The starting design is a 66-residue minibinder whose two helices and opening loop lie against the target, a Type VI lipoprotein IgE-like C-terminal domain-containing protein from Sorangium. All structures and effects described here are computed rather than measured.

Target sequence: MKRPALRAVLGVSLGVAVVGCGSAQRQIQLTIRPSTDMNESRSCYVLARAIDDKAFATESYDDVAAKAMAPDESVLSSIAVLPGVEQKVTLPVPEKGRIAVYALYRQPADDSWRLLLLATPPEKMELRLMRARMCWASEDRSRGAAGACGTGGEGRR

Starting binder: MFFFKFKASTLAGYLFMLKEFIQMYKDLQQMLKQAKDDKEISEKIEKELKETEKEYIELVEERKKQ

Predicted structure:
């Protein structure tokens, strides 16, 4: 059946109407801090997606890179990051699934080009993009993900 | 660039790499507009635009030699 009035109202208040499912839309602030030698001193795409553990575990680098070029509904943000230039992005915390963050390095050193955040991630996180690997830091490190800067956690989770 | 792992020797890989360079160039131009008040950042973006264009040209020139 038709829903003309619902189209207009849902378009404006969908975040609020869906909020009935979560009171207030939670957001995190992601500070991206690249080194001057990040990605061989060249720009790097950083992609944030709302996905589940299965998708994160099964998708290849090429699968993810294609979404940076042709975003689907899972893509929360896609930005080009310059070496040595800090950027900040605000991401909505999905009601289902988790935030995954990807740094699409030309030659990733290991599996640290991607991170899967906890379902209730810290409100503020810093991503450090090194030459060929990424790590995160947060004031509330107990709620971060594997791959924290200087604390380990990779290889285990 | 960040997708250079694709083989430029295949037509599909070559076209994908071209698309990546074009998209990066467009994104950098948009960032330059947003950084208009910051001379240091603007200069870094302009340098990256030049490097991106150079790599695009090199990719095209290398393909023509086949």
């Amino acid at each position: 059946m038709k829903r003309p009035a619902l189209r207009a109202v849902l378009g404006v208040s969908l975040g609020v109407a869906v909020v009935g499912c979560g009171s207030a839309q939670r957001q995190i602030q992601l500070t991206i801090r690249p080194s001057t030698d990040m990605n061989e001193s060249r720009s790097c795409y950083v992609l944030a997606r709302a996905i589940d553990d299965k998708a994160f575990a099964t998708e290849s680098y090429d699968d993810v890179a294609a979404k940076a070029m042709a975003p689907d509904e899972s893509v929360l943000s896609s930005i080009a990051v310059l070496p040595g230039v800090e950027q900040k992005v605000t991401l909505p915390v999905p009601e289902k699934g988790r935030i995954a963050v990807y740094a699409l390095y030309r030659q990733p050193a290991d599996d640290s080009w991607r991170l899967l955040l906890l379902a209730t991630p810290p409100e503020k996180m810093e991503l450090r993009l090194m030459r060929a690997r990424m790590c995160w830091a947060s004031e509330d490190r107990s709620r971060g993900a594997a791959g924290a800067c200087g604390t380990g956690g990779e290889g285990r989770r | 660039m960040f997708f250079f792992k694709f083989k430029a020797s295949t037509l599909a890989g070559y076209l994908f790499m071209l698309k990546e360079f074009i998209q990066m160039y467009k994104d950098l131009q948009q960032m330059l507009k947003q950084a208009k008040d910051d001379k240091e950042i603007s200069e870094k973006i302009e340098k990256e635009l030049k490097e991106t264009e150079k790599e695009y040209i090199e990719l095209v020139e290398e393909r023509k030699k086949q």

On the binder's first helix, Phe16, Lys19, Glu20 and Gln23 gather around target Met69, while Gln23, Met24 and Asp27 hydrogen-bond to target Tyr45. Binder Leu28, Met31 and Ile45 meet target Leu82. On the second helix, Glu48 engages target Arg42 and Ser43, and the binder's phenylalanine-rich opening loop reaches target residues including Asp62 and Arg106. This design is the first lead, and each round makes an edit to the current lead.

The first round puts glutamate in place of Asp27, and predicted affinity shows a large loss. Both acids touch and hydrogen-bond to target Tyr45, but the backbone hydrogen bond between binder Gln23 and that tyrosine disappears. The extra methylene may upset the spacing between helix and target.

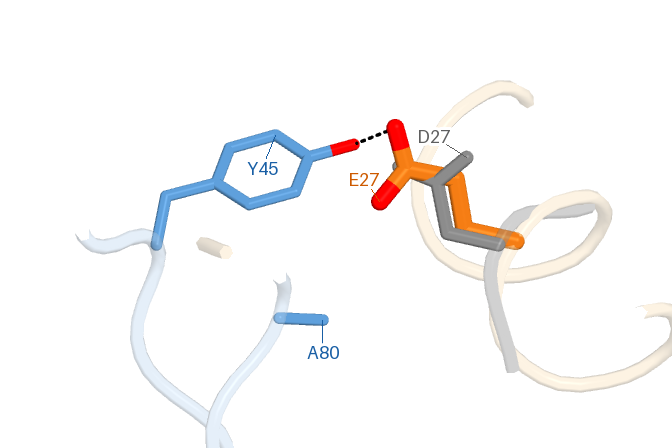
Glutamate in place of Asp27 beside target Tyr45 and Ala80, with the old side chain gray, the new one orange and target residues blue. Only one of the repeated predictions is pictured each time, with dashes for its possible hydrogen bonds; the description keeps to bonds found in a majority of the models.

The computed effect of arginine in place of Ile45, judged against the current lead, is a large reduction in binding. Isoleucine rests on target Leu82, whereas the variant cannot be placed reliably, so its contacts are unknown. A long, charged side chain is probably a poor partner for this nonpolar spot.

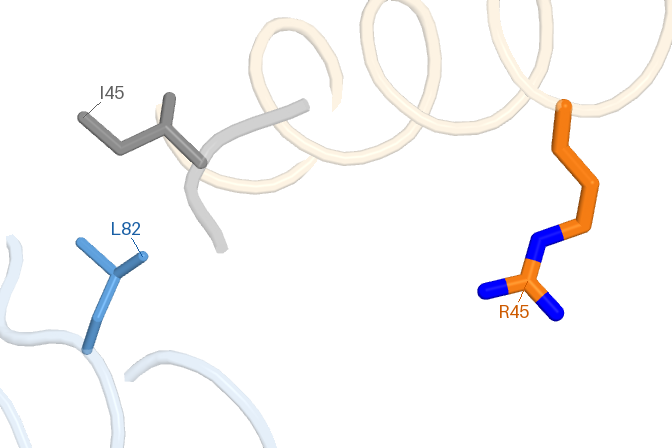
Arginine in place of Ile45 near target Leu82, with the variant laid onto the earlier pose.

For glutamate in place of Gln23, the prediction is impaired binding. The backbone hydrogen bond to target Tyr45 and the contact with target Met69 survive, and binder Phe4 and Lys44 gain contacts with target Asp62 and Val85, respectively. These contacts do not explain the loss, though the added negative charge may be unwelcome.

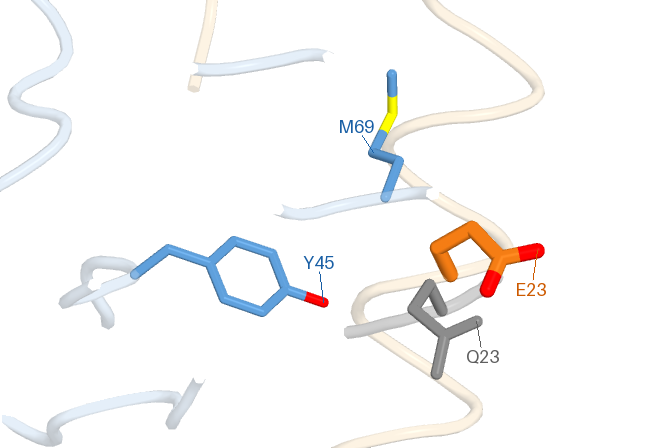
Glutamate in place of Gln23, with target Tyr45 and Met69.

The thing to know about isoleucine in place of Met31 is that it weakens the modelled interaction. Methionine lies against target Leu82, while isoleucine meets target Leu10 and Ala80 instead. Both are hydrophobic, which suggests that methionine's reach and flexibility matter here.

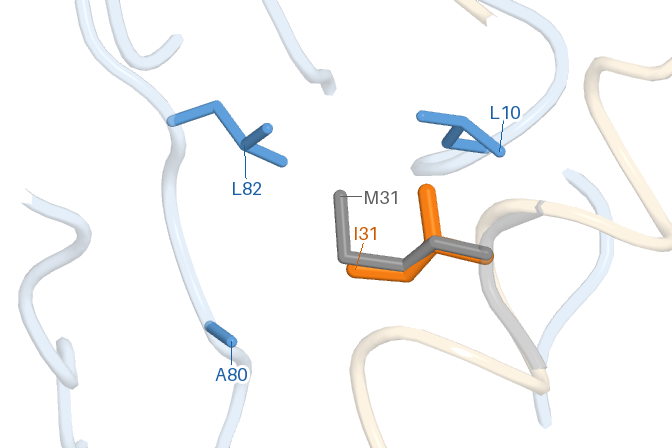
Isoleucine in place of Met31 near target Leu10, Ala80 and Leu82, with the old binder laid onto the new pose.

If the binder takes lysine in place of Glu20, the complex is expected to form less readily. Either side chain leans on target Met69, so the contacts offer no explanation. The charge reversal, right beside binder Lys19, is one possible cause.

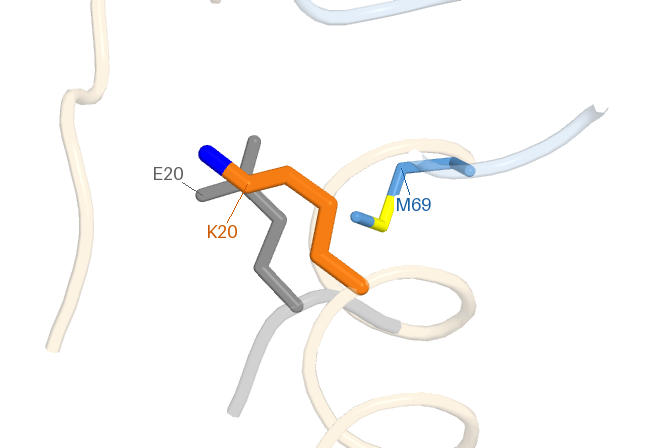
Lysine in place of Glu20, with target Met69.

With methionine in place of Lys19, predicted affinity stays about level. Lysine sits against target Met69, which the new methionine only grazes. Lysine's hydrocarbon stem may already supply what nonpolar contact this position can offer, and the edit is not kept.

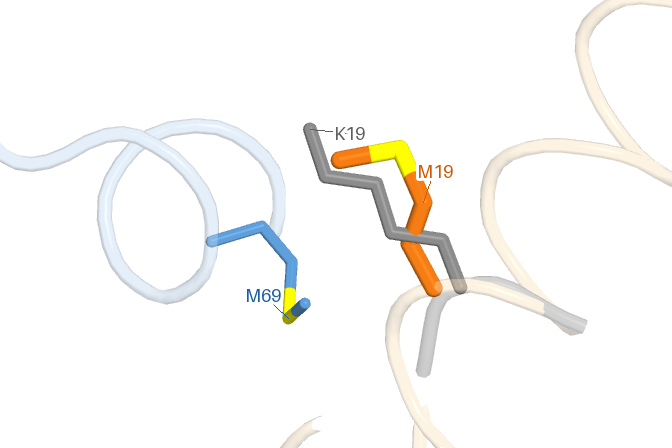
Methionine in place of Lys19, with target Met69.

The predicted effect of tyrosine in place of Glu48 is a steep reduction in binding. Glutamate forms a salt bridge with target Arg42 and hydrogen-bonds to the backbone and side chain of target Ser43. Tyrosine gives these up to lie on target Leu82 and Pro83, and binder Ile45 loses its hold on that leucine. Ring contact apparently cannot replace the polar network.

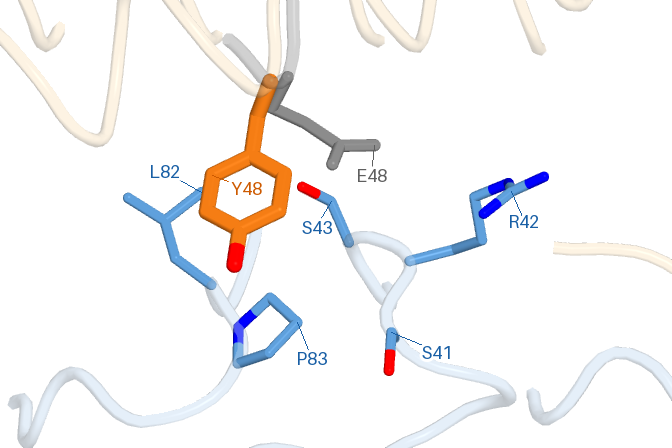
Tyrosine in place of Glu48, with target Ser41, Arg42, Ser43, Leu82 and Pro83.

Modelling valine in place of Leu28 gives severely impaired binding. Leucine touches target Leu82, but the variant has no dependable position on the target. Valine is shorter and less suited to a helix, so it may compromise both that contact and the binder's own shape.

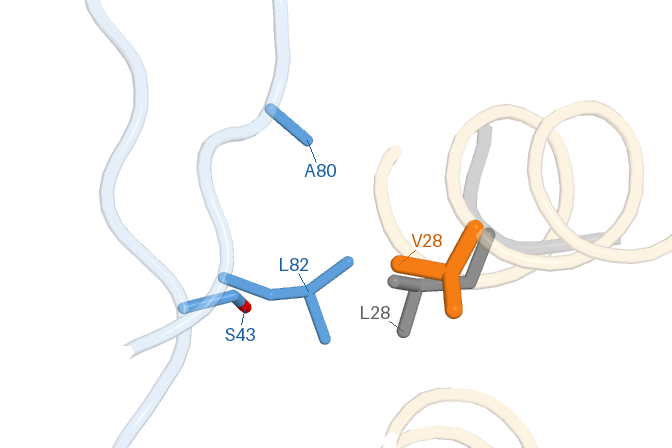
Valine in place of Leu28, with target Ser43, Ala80 and Leu82.

Tyrosine in place of Ile45 weakens the predicted interaction. The ring still reaches target Leu82, but binder Met31 loses contact with that leucine, and binder Gln23 loses its backbone hydrogen bond to the target's Tyr45. The added bulk seems to unsettle other parts of the interface.

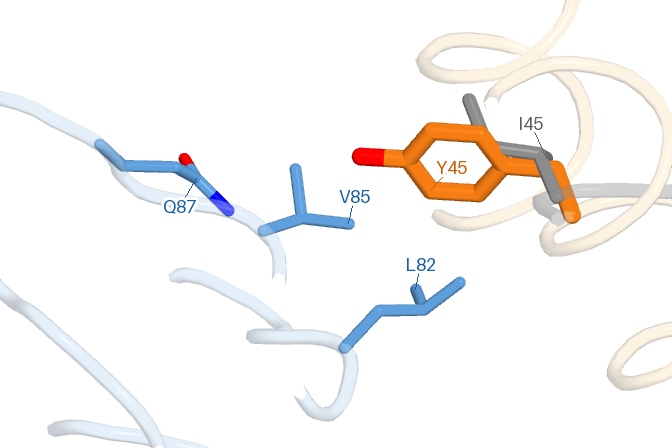
Tyrosine in place of Ile45, with target Leu82, Val85 and Gln87.

If the binder carries methionine in place of Phe6, the complex is predicted to form about as readily. Phenylalanine touches target Asp62, and methionine finds no lasting partner, so this loop contact appears to contribute little. The starting design remains the current lead.

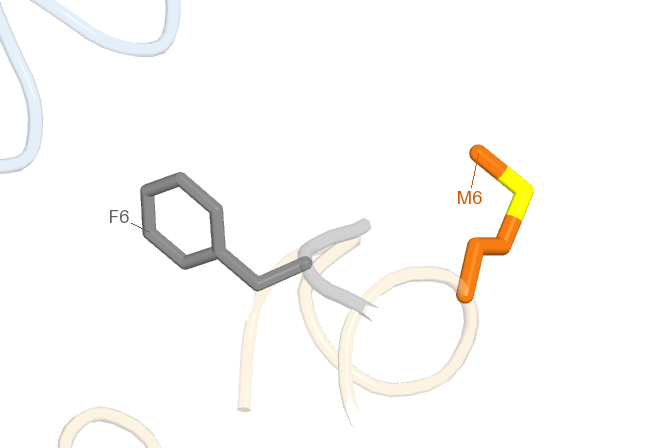
Methionine in place of Phe6, with the old binder laid onto the new pose.

The next round puts glutamine in place of Glu48, and predicted affinity shows a gain. The pose shifts, and glutamine keeps the hydrogen bonds to target Ser43, adds another to the backbone of target Ser41, and touches target Arg42 and Pro83. The salt bridge to Arg42 passes to binder Glu51. An amide can donate hydrogen bonds as well as accept them, which likely suits this loop's backbone. The variant becomes the current lead.

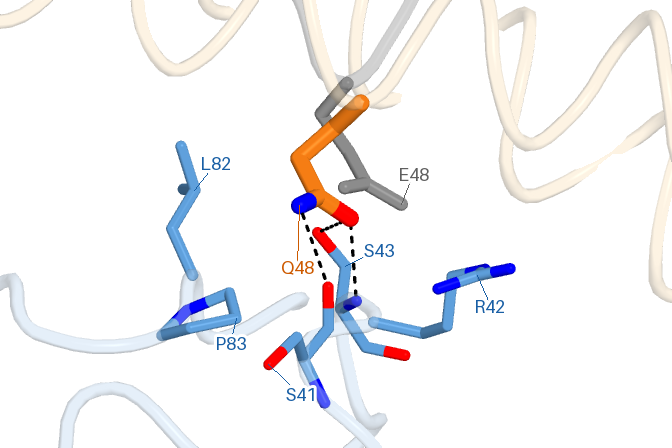
Glutamine in place of Glu48, with target Ser41, Arg42, Ser43, Leu82 and Pro83.

Judged against this new lead, the computed effect of lysine in place of Ser9 is neutral. Neither residue keeps in contact with the target, so the added charge presumably has nothing to act on. Serine stays.

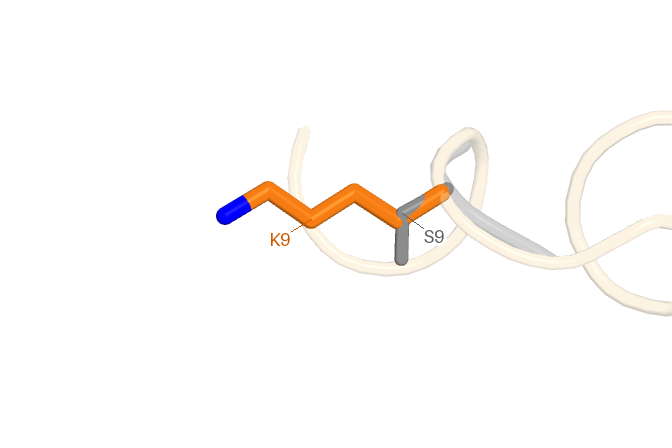
Lysine in place of Ser9, with the old binder laid onto the new pose.

For tyrosine in place of Glu20, the prediction is improved binding. Glutamate touches only target Met69, whereas tyrosine reaches both Met69 and target Tyr45. The pose shifts, and binder Phe16 loses a contact with target Ala66. A broad aromatic ring plausibly covers this largely nonpolar patch better than either glutamate or lysine can. The edit joins Gln48 in the current lead.

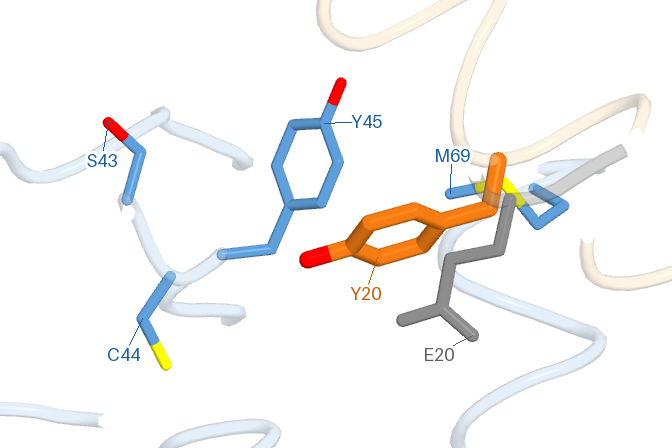
Tyrosine in place of Glu20, with target Ser43, Cys44, Tyr45 and Met69.

Leucine in place of Phe2 leaves the modelled interaction much as it is. In the current lead, this phenylalanine has no persistent target contact, and leucine merely brushes target Arg106. Little seems to be at stake, and the edit is set aside.

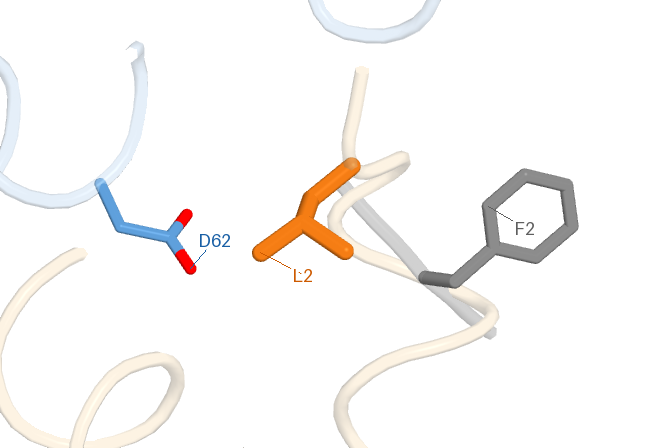
Leucine in place of Phe2 near target Asp62, with the old binder laid onto the new pose.

With lysine in place of Gln23, the complex is expected to form about as readily. Glutamine's backbone hydrogen bond to target Tyr45 gives way to packing against target Tyr45 and Met69, while binder Lys19 loses touch with that methionine. The gains and losses may cancel, and glutamine stays.

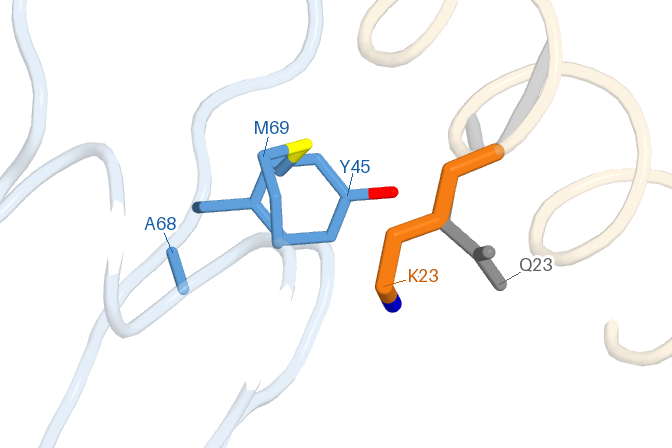
Lysine in place of Gln23, with target Tyr45, Ala68 and Met69.

Glutamine in place of Glu51 leaves predicted affinity on a par with the current lead. Contact with target Arg42 persists without the salt bridge, and binder Phe3 and Leu28 pick up target Pro108 and Leu82, respectively. Either the bridge matters little or these contacts offset its loss. The edit is not carried forward.

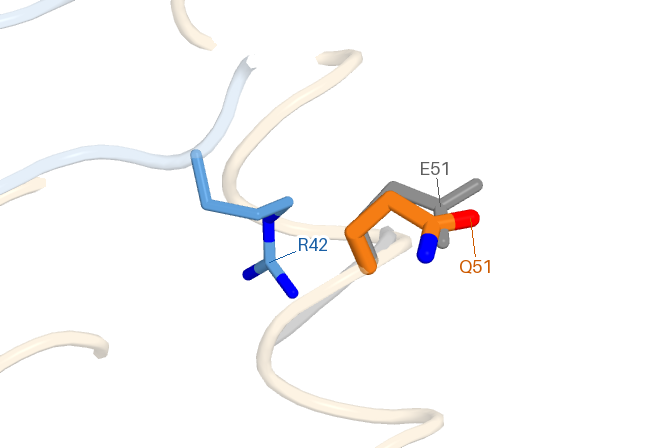
Glutamine in place of Glu51, with target Arg42.

The effect of glutamate in place of Gln29 on predicted binding is neutral. Neither side chain settles against the target, which probably explains why the charge is tolerated. The current lead is unchanged.

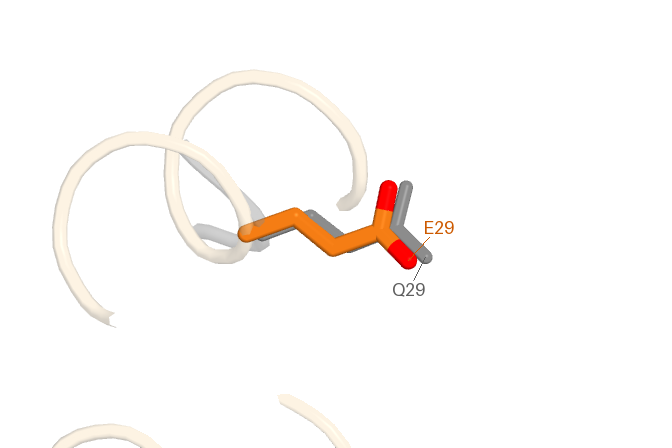
Glutamate in place of Gln29, with no target residue close enough to draw.

Modelling leucine in place of Ile41 gives essentially unaltered binding. Both isomers rest on target Val85, and binder Leu28 regains contact with target Leu82. This spot appears to accept either branching pattern, and isoleucine is retained.

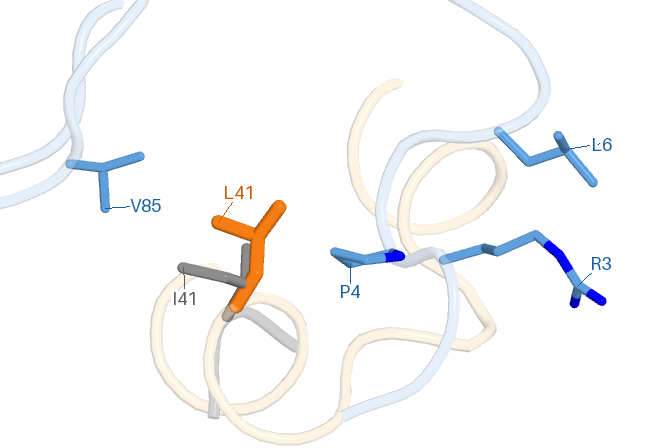
Leucine in place of Ile41, with target Arg3, Pro4, Leu6 and Val85.

The best design overall carries glutamine in place of Glu48 and tyrosine in place of Glu20. Its predicted binding is far better than the starting design's, and its interface is modelled with confidence.

Final binder: MFFFKFKASTLAGYLFMLKYFIQMYKDLQQMLKQAKDDKEISEKIEKQLKETEKEYIELVEERKKQ

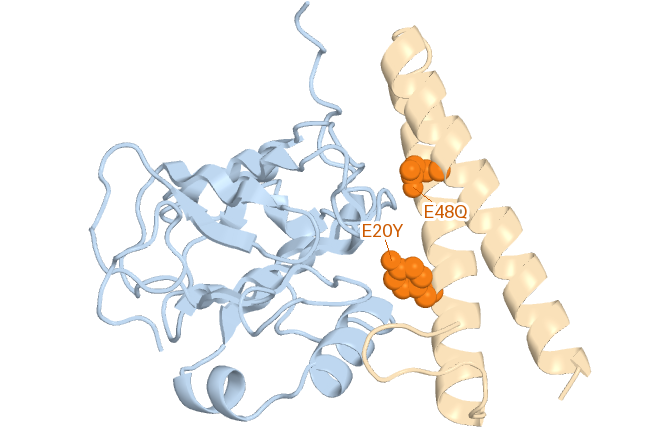
The final complex, with the target pale blue, the binder pale orange, and binder Tyr20 and Gln48 as orange spheres.

The predictions favor a binder that serves three parts of this target. Around target Tyr45 and Met69, they favor aromatic tyrosine at binder position 20 and short, hydrogen-bonding aspartate at 27, alongside the unedited Phe16 and Met24. At the target loop from Ser41 to Ser43, they favor glutamine at binder position 48, whose neutral amide can bond to the backbone. Around target Leu82, they favor nonpolar side chains of particular shapes: binder Met31, Ile45 and Leu28, although the last touches the target only in some designs.

The substitutions to avoid in the binder, by the same predictions, are lysine at 20, glutamate at 23 or 27, valine at 28, isoleucine at 31, arginine or tyrosine at 45, and tyrosine at 48. Positions 2, 6, 9, 19, 29, 41 and 51 tolerate the edits tried, as does 23 with lysine, but show no clear predicted benefit.